# Nanobody substitutions at an interface with Cas2

The target is the CRISPR-associated endonuclease Cas2 from Actinomycetes.

Target sequence: MTRNDSRRYLIAYDIPDDRRRARISKALGSYGERMQFSVFLLDLNPVALVSLTDELEDLMDSAEDALLICDLGASHDANQRSITSLGRQAELPKPQSFVI

Starting nanobody, numbered sequentially along the chain: QVQLVESGGGLVQAGGSLRLSCAASGRTSSILAVGWFRQAPGKEREIVGAIYIPGGVTYYADSVRGRVTISRDYAQNTVYLQMNSLKPEDTAVYYCAAREFSKSRDKYSPEAFGYWGQGTQVTVSS

A model of the two together, with the target as the first chain:
Amino acid sequence: MTRNDSRRYLIAYDIPDDRRRARISKALGSYGERMQFSVFLLDLNPVALVSLTDELEDLMDSAEDALLICDLGASHDANQRSITSLGRQAELPKPQSFVI
Amino acid sequence: QVQLVESGGGLVQAGGSLRLSCAASGRTSSILAVGWFRQAPGKEREIVGAIYIPGGVTYYADSVRGRVTISRDYAQNTVYLQMNSLKPEDTAVYYCAAREFSKSRDKYSPEAFGYWGQGTQVTVSS
Repeated sequence: MTRNDSRRYLIAYDIPDDRRRARISKALGSYGERMQFSVFLLDLNPVALVSLTDELEDLMDSAEDALLICDLGASHDANQRSITSLGRQAELPKPQSFVI
Repeated sequence: QVQLVESGGGLVQAGGSLRLSCAASGRTSSILAVGWFRQAPGKEREIVGAIYIPGGVTYYADSVRGRVTISRDYAQNTVYLQMNSLKPEDTAVYYCAAREFSKSRDKYSPEAFGYWGQGTQVTVSS
């Protein structure tokens, strides 16, 4: 099923516990690219996002952990419309999981 | 800290349509799903359908398959339940509910939802 419904998400987290933080980072790394210590960019279709949020719910502590999911728009547009990168980071991930 | 208010219930003839609204206020950014449930007299509360807020994926119970649609107005923090081809068996109090962070294995069960509206009566006459 070919669908151009992939969206780019920024996920940022604040997780005090080292063990939970490592597990959450590993889970996010399976879906996207780490941009900063606690910030990932992910290209996901809606069903994949639901699966990821279910996984994150299993890993997080609702009282201690915080996590933001920011929808940055269509994957092919997000870099140009929604993201400005300054400093050390020279290039954002390209939206191309479905092109090759 | 989430408040939910349903509206749109009422009396309708079999074959008719109704649209229910669920307006959310408060700390709504933590809501992962909004569900519609119904409870007929003497029966357990059952899910009608749900929408996952991130991504907008919808789920519908088999009993309403093809007759309902859940949609969302992002600007007004409102979720709708459009019901068509209504049957007398659809008569119930309809509730909207919001699910935050949940460790429940059945994420569509009433116990997974932490916030509930007051309910709105839908009566379908034959």

All structures here are computer models, and every effect on binding is a prediction drawn from them, not a measurement.

## CDR3 and its neighbouring loops

Trial 1 makes F101L in the nanobody's CDR3, where the phenylalanine rests against target E57, M60 and S62, at the junction of a helix and a loop. Predicted binding is essentially unchanged, so the starting design remains the running best. Leucine reaches the same residues, which suggests that an aliphatic side chain can stand in for the ring.

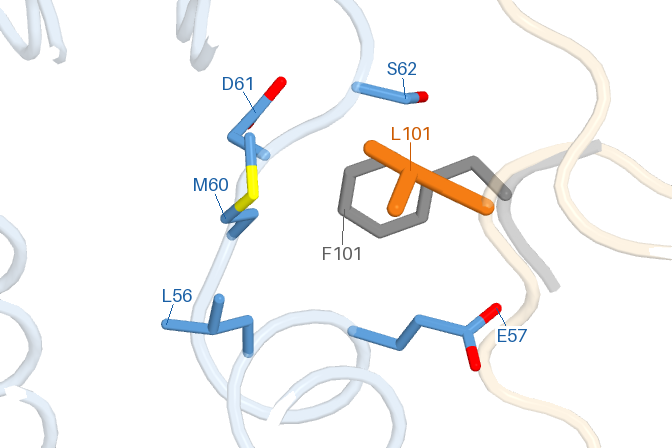
F101L near target E57, M60 and S62, with the old side chain gray, the new one orange and target residues blue. Here and below, any dashes link polar atoms that lie close in one sampled model; the text follows the consensus of the predictions, so the two can differ.

Trial 2 combines Y52D/P54L/R99H/F101I. In CDR2, Y52 lies on target V50 and hydrogen bonds to target D54, while P54 touches target L49. In CDR3, R99 forms a salt bridge with target E57, and F101 covers the patch just described. The result is a predicted loss, and the model cannot place the nanobody reliably. Adding an acid and removing an arginine may both be costly beside an acidic helix, but their effects cannot be separated.

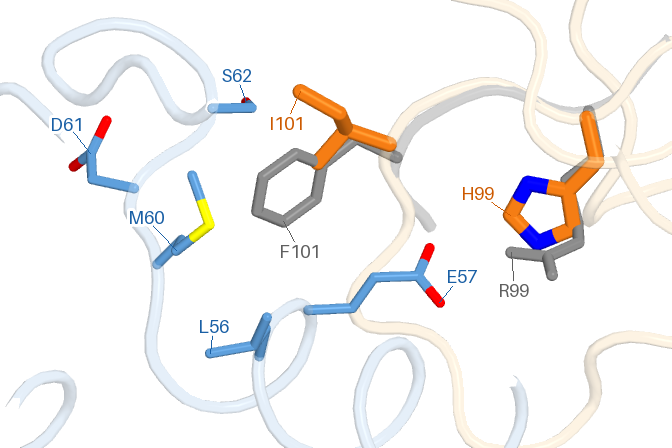
F101I and R99H, overlaid on the earlier pose near target E57, M60 and S62.

Trial 3 tries L32P/G55P/F101Y/S102A. L32 in CDR1 leans on target E57, as does F101, and the backbone of S102 hydrogen bonds to it. G55 in CDR2 only grazes target Y9, P46 and L49. This set also gives a predicted loss, with no dependable binding position. Proline restricts the backbone and removes an amide hydrogen, so the new prolines might distort their loops.

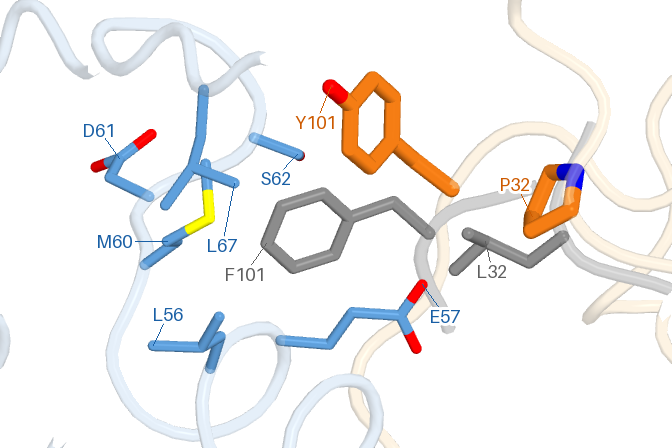
F101Y and L32P with target L56, E57, M60 and S62.

Trial 4, R99S/S102P/K103G/K107Y, rewrites the polar contacts of CDR3. R99 and S102 engage target E57, K103 hydrogen bonds to the backbone of target E57, D58 and M60, and K107 pairs with target D54 and E57. A predicted loss follows, and the pose becomes uncertain. Stripping so much positive charge from a loop facing carboxylates is a plausible cause.

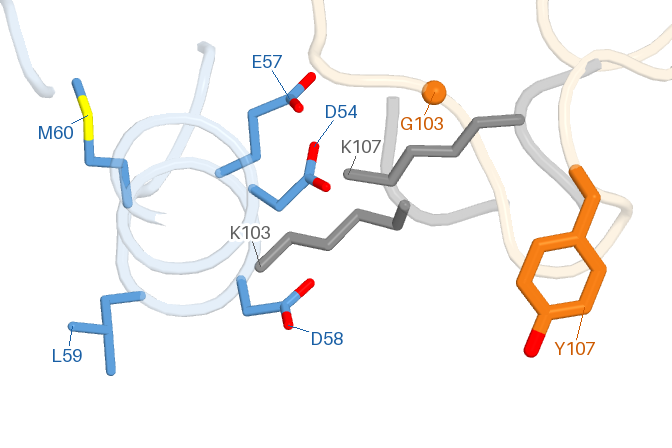
K107Y and K103G, overlaid on the earlier pose beside target D54, E57, D58 and M60.

Trial 5 pairs G55P/F101R, replacing the glycine near target P46 and the ring over target M60. The pair brings a predicted loss without a settled pose. Proline may not fit the CDR2 turn, or arginine may suit a partly nonpolar patch poorly. The starting design is still the running best.

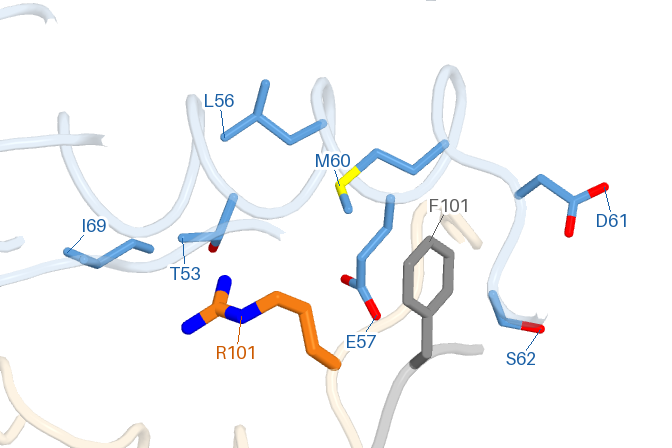
F101R, overlaid on the earlier pose near target E57, M60 and S62.

## CDR2 and the contacts along the helix

Trial 6 is V57Y, at a CDR2 position that sits on target P46, V47 and V50, around the start of the helix. This is a predicted gain, and the variant becomes the running best. Tyrosine touches the same residues, so the benefit probably comes from covering them more fully. Aromatic rings often stack well against proline.

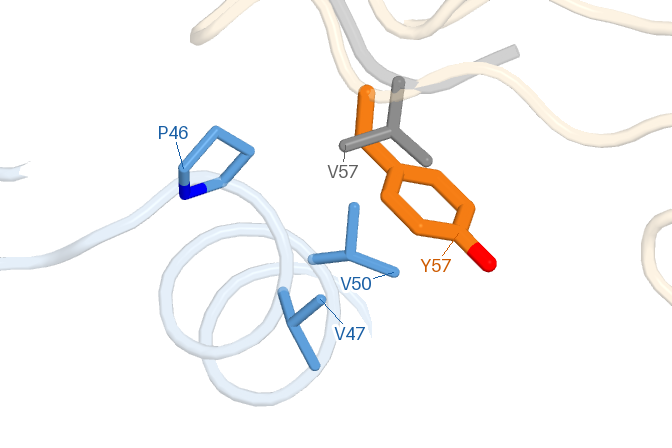
V57Y with target P46, V47 and V50.

Trial 7 applies A33L/Y57T/K103R/P110A to that design. Y57 covers the start of the target helix and K103 binds the backbone at its other end, while A33 and P110 make no lasting contact with the target. The predicted loss is large, and no reliable pose emerges. Giving up the tyrosine probably contributes, though the other substitutions could matter as much.

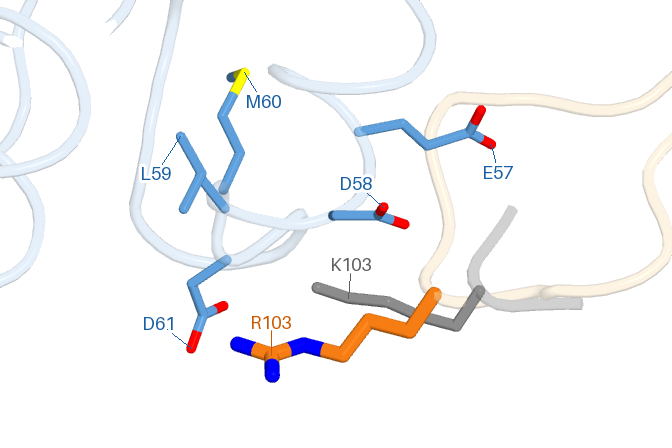
K103R beside target E57, D58 and M60.

In trial 8, G55D/E100Q/K103L/K107R, the glycine and E100 are only lightly involved, the latter brushing target E57. K103 bonds to the target backbone, and K107 pairs with target E57 and D58 in the running best. Together they produce a large predicted loss and an unresolved pose. Leucine's side chain cannot donate hydrogen bonds as lysine's does, and aspartate may sit badly near the nonpolar target residues by position 55.

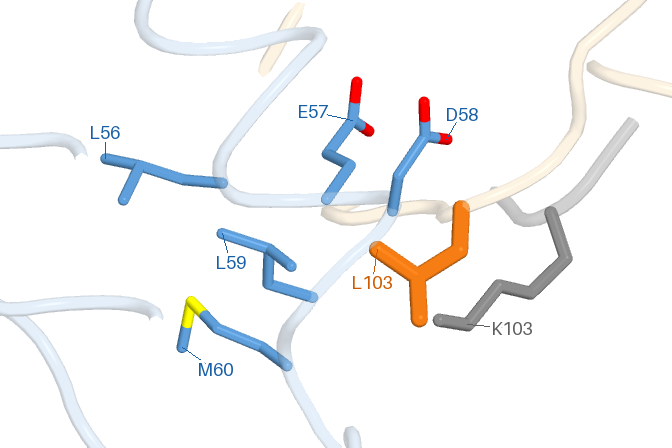
K103L, overlaid on the earlier pose near target E57, D58 and M60.

Trial 9 tests Y52K alone, replacing the CDR2 ring that lies on target V50. It comes out as a predicted loss. Yet lysine keeps the V50 contact, hydrogen bonds to target T53 and forms a salt bridge with target D54. The contacts alone do not explain this. Exposed polar pairs must compete with water, so they may not repay the loss of a broad, rigid ring.

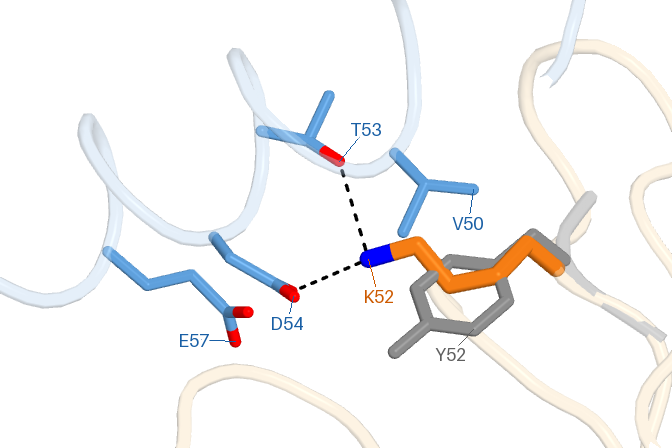
Y52K with target V50, T53, D54 and E57.

Trial 10 makes G55N, where the glycine sits at the fringe of target Y9, P46 and L49. The outcome is a large predicted loss, with no trustworthy placement. Such faint contacts hardly account for it. Glycine may allow a backbone shape or a close approach that a side chain prevents, which would also fit the losses in variants carrying proline or aspartate here.

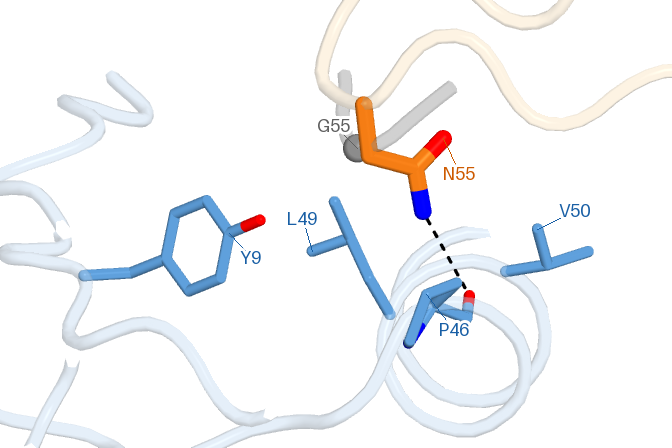
G55N near target Y9, P46, L49 and V50.

## Around target D54, E57 and M60

Trial 11 introduces F101S at the ring covering target E57, M60 and S62. The model returns a predicted loss. Serine only skims E57 and no longer reaches the other two. Since leucine was tolerated, the position seems to need enough nonpolar bulk to span this patch.

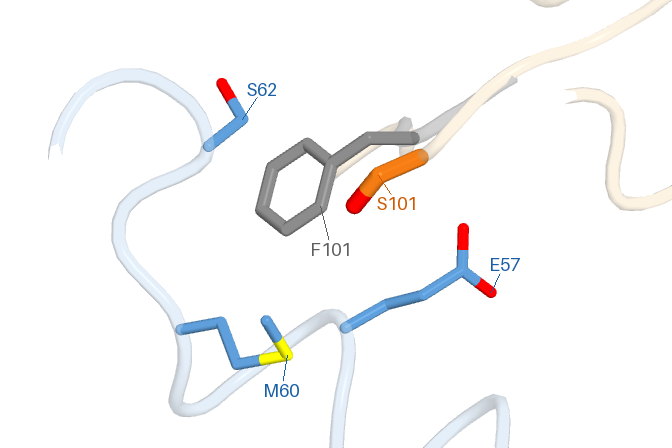
F101S with target E57, M60 and S62.

Trial 12 isolates K107Y, replacing the lysine that bridges to target E57 and D58. A large predicted loss results, and the binding position is no longer well defined. Tyrosine cannot form those salt bridges, and its ring may be awkward to fit among the acids.

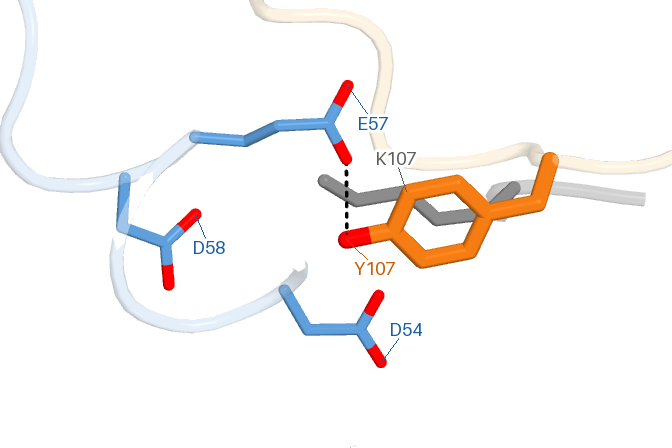
K107Y near target D54, E57 and D58.

Trial 13 is L32I/Y52L/R99L/E100Q. Y52 rests on target V50, while the others meet target E57: L32 by packing, R99 through a salt bridge and E100 only glancingly. Here too the predicted loss is large and the pose unreliable. Removing both the ring and the salt bridge is a reasonable explanation, though the blame cannot be divided.

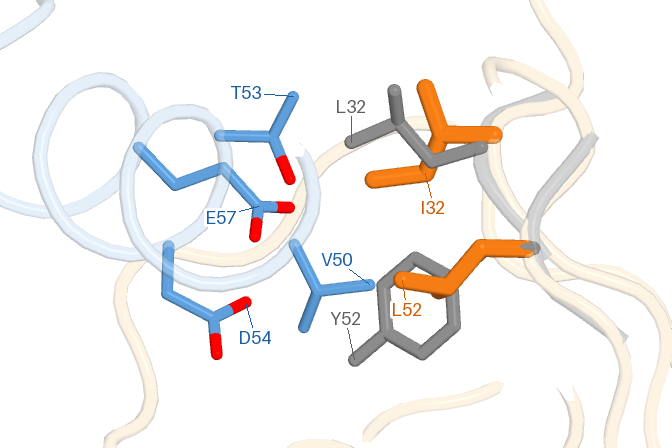
Y52L and L32I, overlaid on the earlier pose with target V50, T53, D54 and E57.

Trial 14 makes S102T/K107V, changing the residue whose backbone bonds to target E57 and the lysine paired with target E57 and D58. This registers as a predicted loss. Threonine keeps the backbone bond, but valine merely brushes target D54, and K103 loses its bond to the target E57 backbone. New packing of L32 on target T53 and F101 on target L56 apparently does not compensate. As with K107Y, the missing charge is the likely problem.

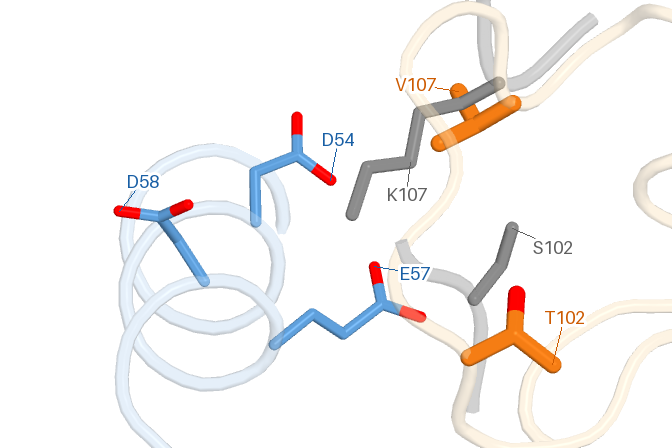
K107V and S102T beside target D54, E57 and D58.

## The helix face and the adjoining strands

Trial 15 returns to the tyrosine on target V50 with Y52I. It yields a large predicted loss, and the model finds no convincing pose. Hydrophobicity alone is apparently not enough. Taken with the lysine, aspartate and leucine variants, this points to a preference for tyrosine's long, flat shape.

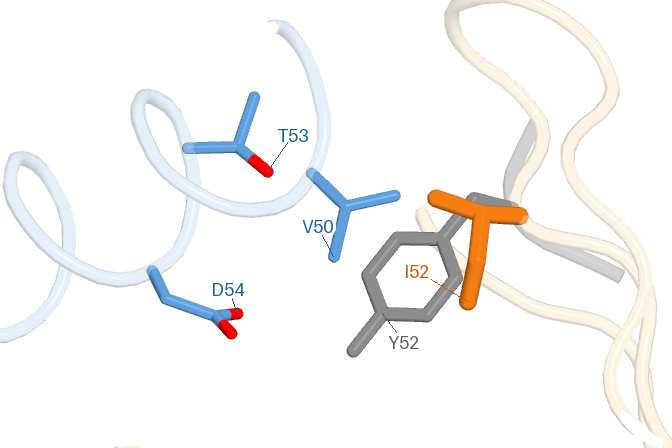
Y52I with target V50, T53 and D54.

Trial 16, L32I/R99S, alters the leucine that packs against target E57 and the arginine that pairs with it. The predicted loss is again large, with the pose left in doubt. Serine cannot replace the salt bridge, but isoleucine's branching next to the backbone could also disturb CDR1.

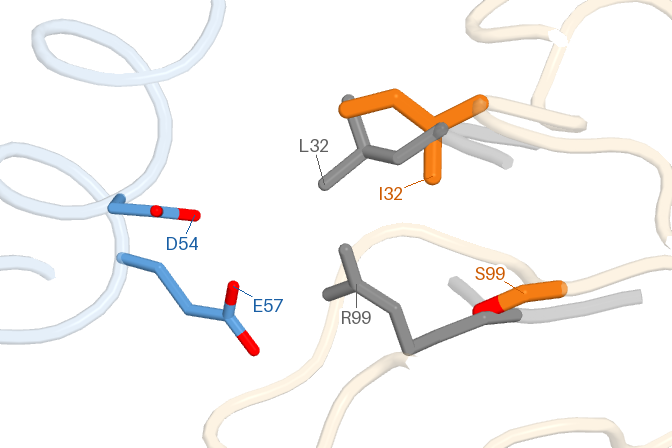
L32I and R99S near target D54 and E57.

Trial 17 tries Y57V/P110V, restoring the original residue over target P46, V47 and V50 and changing a CDR3 proline with no steady target contact. The combination gives a predicted loss. V57 touches P46 and V50 but not V47, and V110 stays clear of the target, while L32 and Y52 pick up target T53. This agrees with the advantage of tyrosine in trial 6, although P110V may contribute. The V57Y design remains the running best.

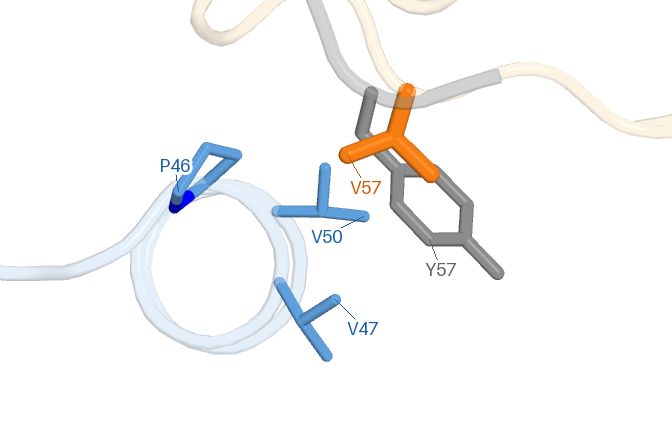
Y57V with target P46, V47 and V50.

Trial 18 combines E100V/F101L in CDR3, where the glutamate grazes target E57 and the phenylalanine covers target E57, M60 and S62. A predicted gain makes this the new running best. Both replacements keep their predecessors' contacts. Elsewhere, R99 adds a salt bridge to target D54 and packs against target E57, and Y52 packs on target D54. Removing a negative charge near the acidic helix may be what helps. F101L was neutral by itself, which points toward E100V, but that was before V57Y, and the two substitutions may cooperate.

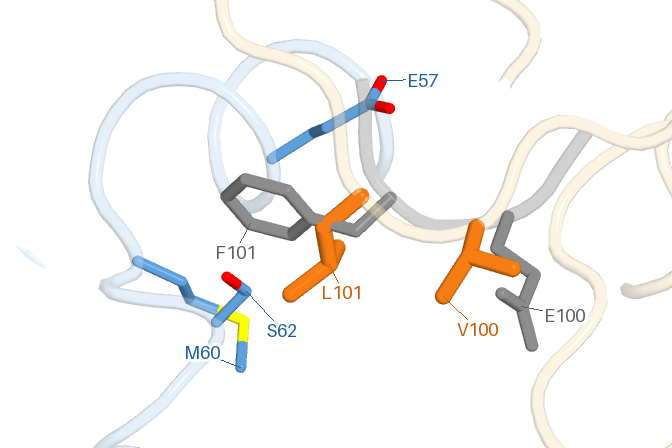
F101L and E100V near target E57, M60 and S62.

Trial 19 adds A33I/I53W/P54W/R99K. A33 in CDR1 and I53 in CDR2 have no stable target contact, P54 touches target L49, and R99 pairs with target D54 and E57. The result is a predicted gain, and all four are carried forward. W54 extends from target L49 to Y9, L44 and I69 on the strands, and hydrogen bonds to target T53. I33 and W53 still make no steady contact, and K99 keeps only the E57 salt bridge.

Nearby, K107 pairs with target D54, and Y52 trades its D54 contacts for packing on target L49 and T53. S102 loses its backbone bond to target E57. Tryptophan filling a hydrophobic patch between helix and strands is the most visible explanation for the gain, but it was never tested alone.

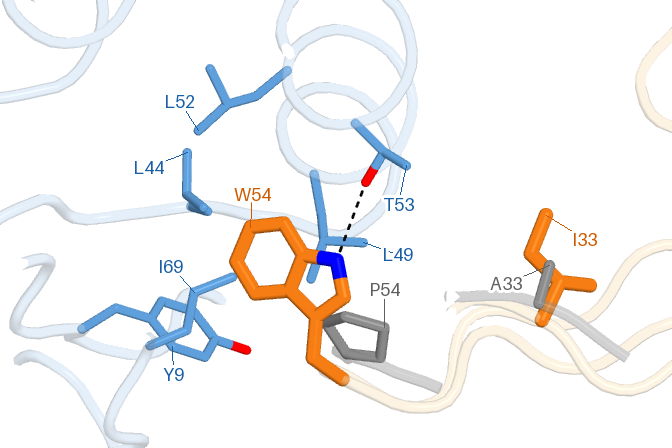
P54W and A33I with target Y9, L44, L49, T53 and I69.

## The assembled interface

The best design overall comes from trial 19 and carries A33I/I53W/P54W/V57Y/R99K/E100V/F101L. It shows a large predicted gain over the start, and its interface is modelled with confidence.

Final sequence: QVQLVESGGGLVQAGGSLRLSCAASGRTSSILIVGWFRQAPGKEREIVGAIYWWGGYTYYADSVRGRVTISRDYAQNTVYLQMNSLKPEDTAVYYCAAKVLSKSRDKYSPEAFGYWGQGTQVTVSS

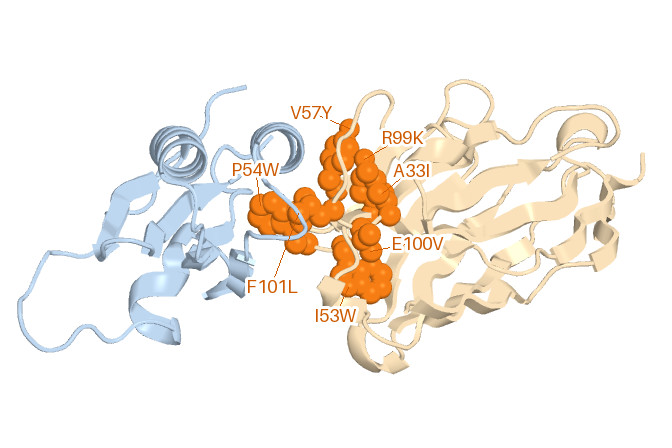
The whole final complex, with the target pale blue, the nanobody pale orange and side chains that differ from the start as orange spheres.

Against this target, the predictions favor aromatic residues in CDR2 over the nonpolar end of the helix. Nanobody Y57 covers target P46 and V50, Y52 lies on target L49, V50 and T53, and W54 reaches target Y9, L44 and I69. The support for the tyrosines comes from single substitutions, while that for W54 comes from a combination.

At the acidic end, they favor positive side chains in CDR3: lysine or arginine at 99 for target E57, K107 for target D54 and the neighbouring acids, and K103 for the backbone of target D58 and M60. Of these, only K107 was tested alone. Position 101 suits leucine or phenylalanine over target M60, and L32 packs on target T53 and E57 in the final model.

The predictions argue against replacing G55, trading either tyrosine for a smaller or more flexible residue, shrinking position 101 to serine, or removing the positive charges from CDR3. More tentatively, they also disfavor an acid at position 100, beside the target's acidic helix.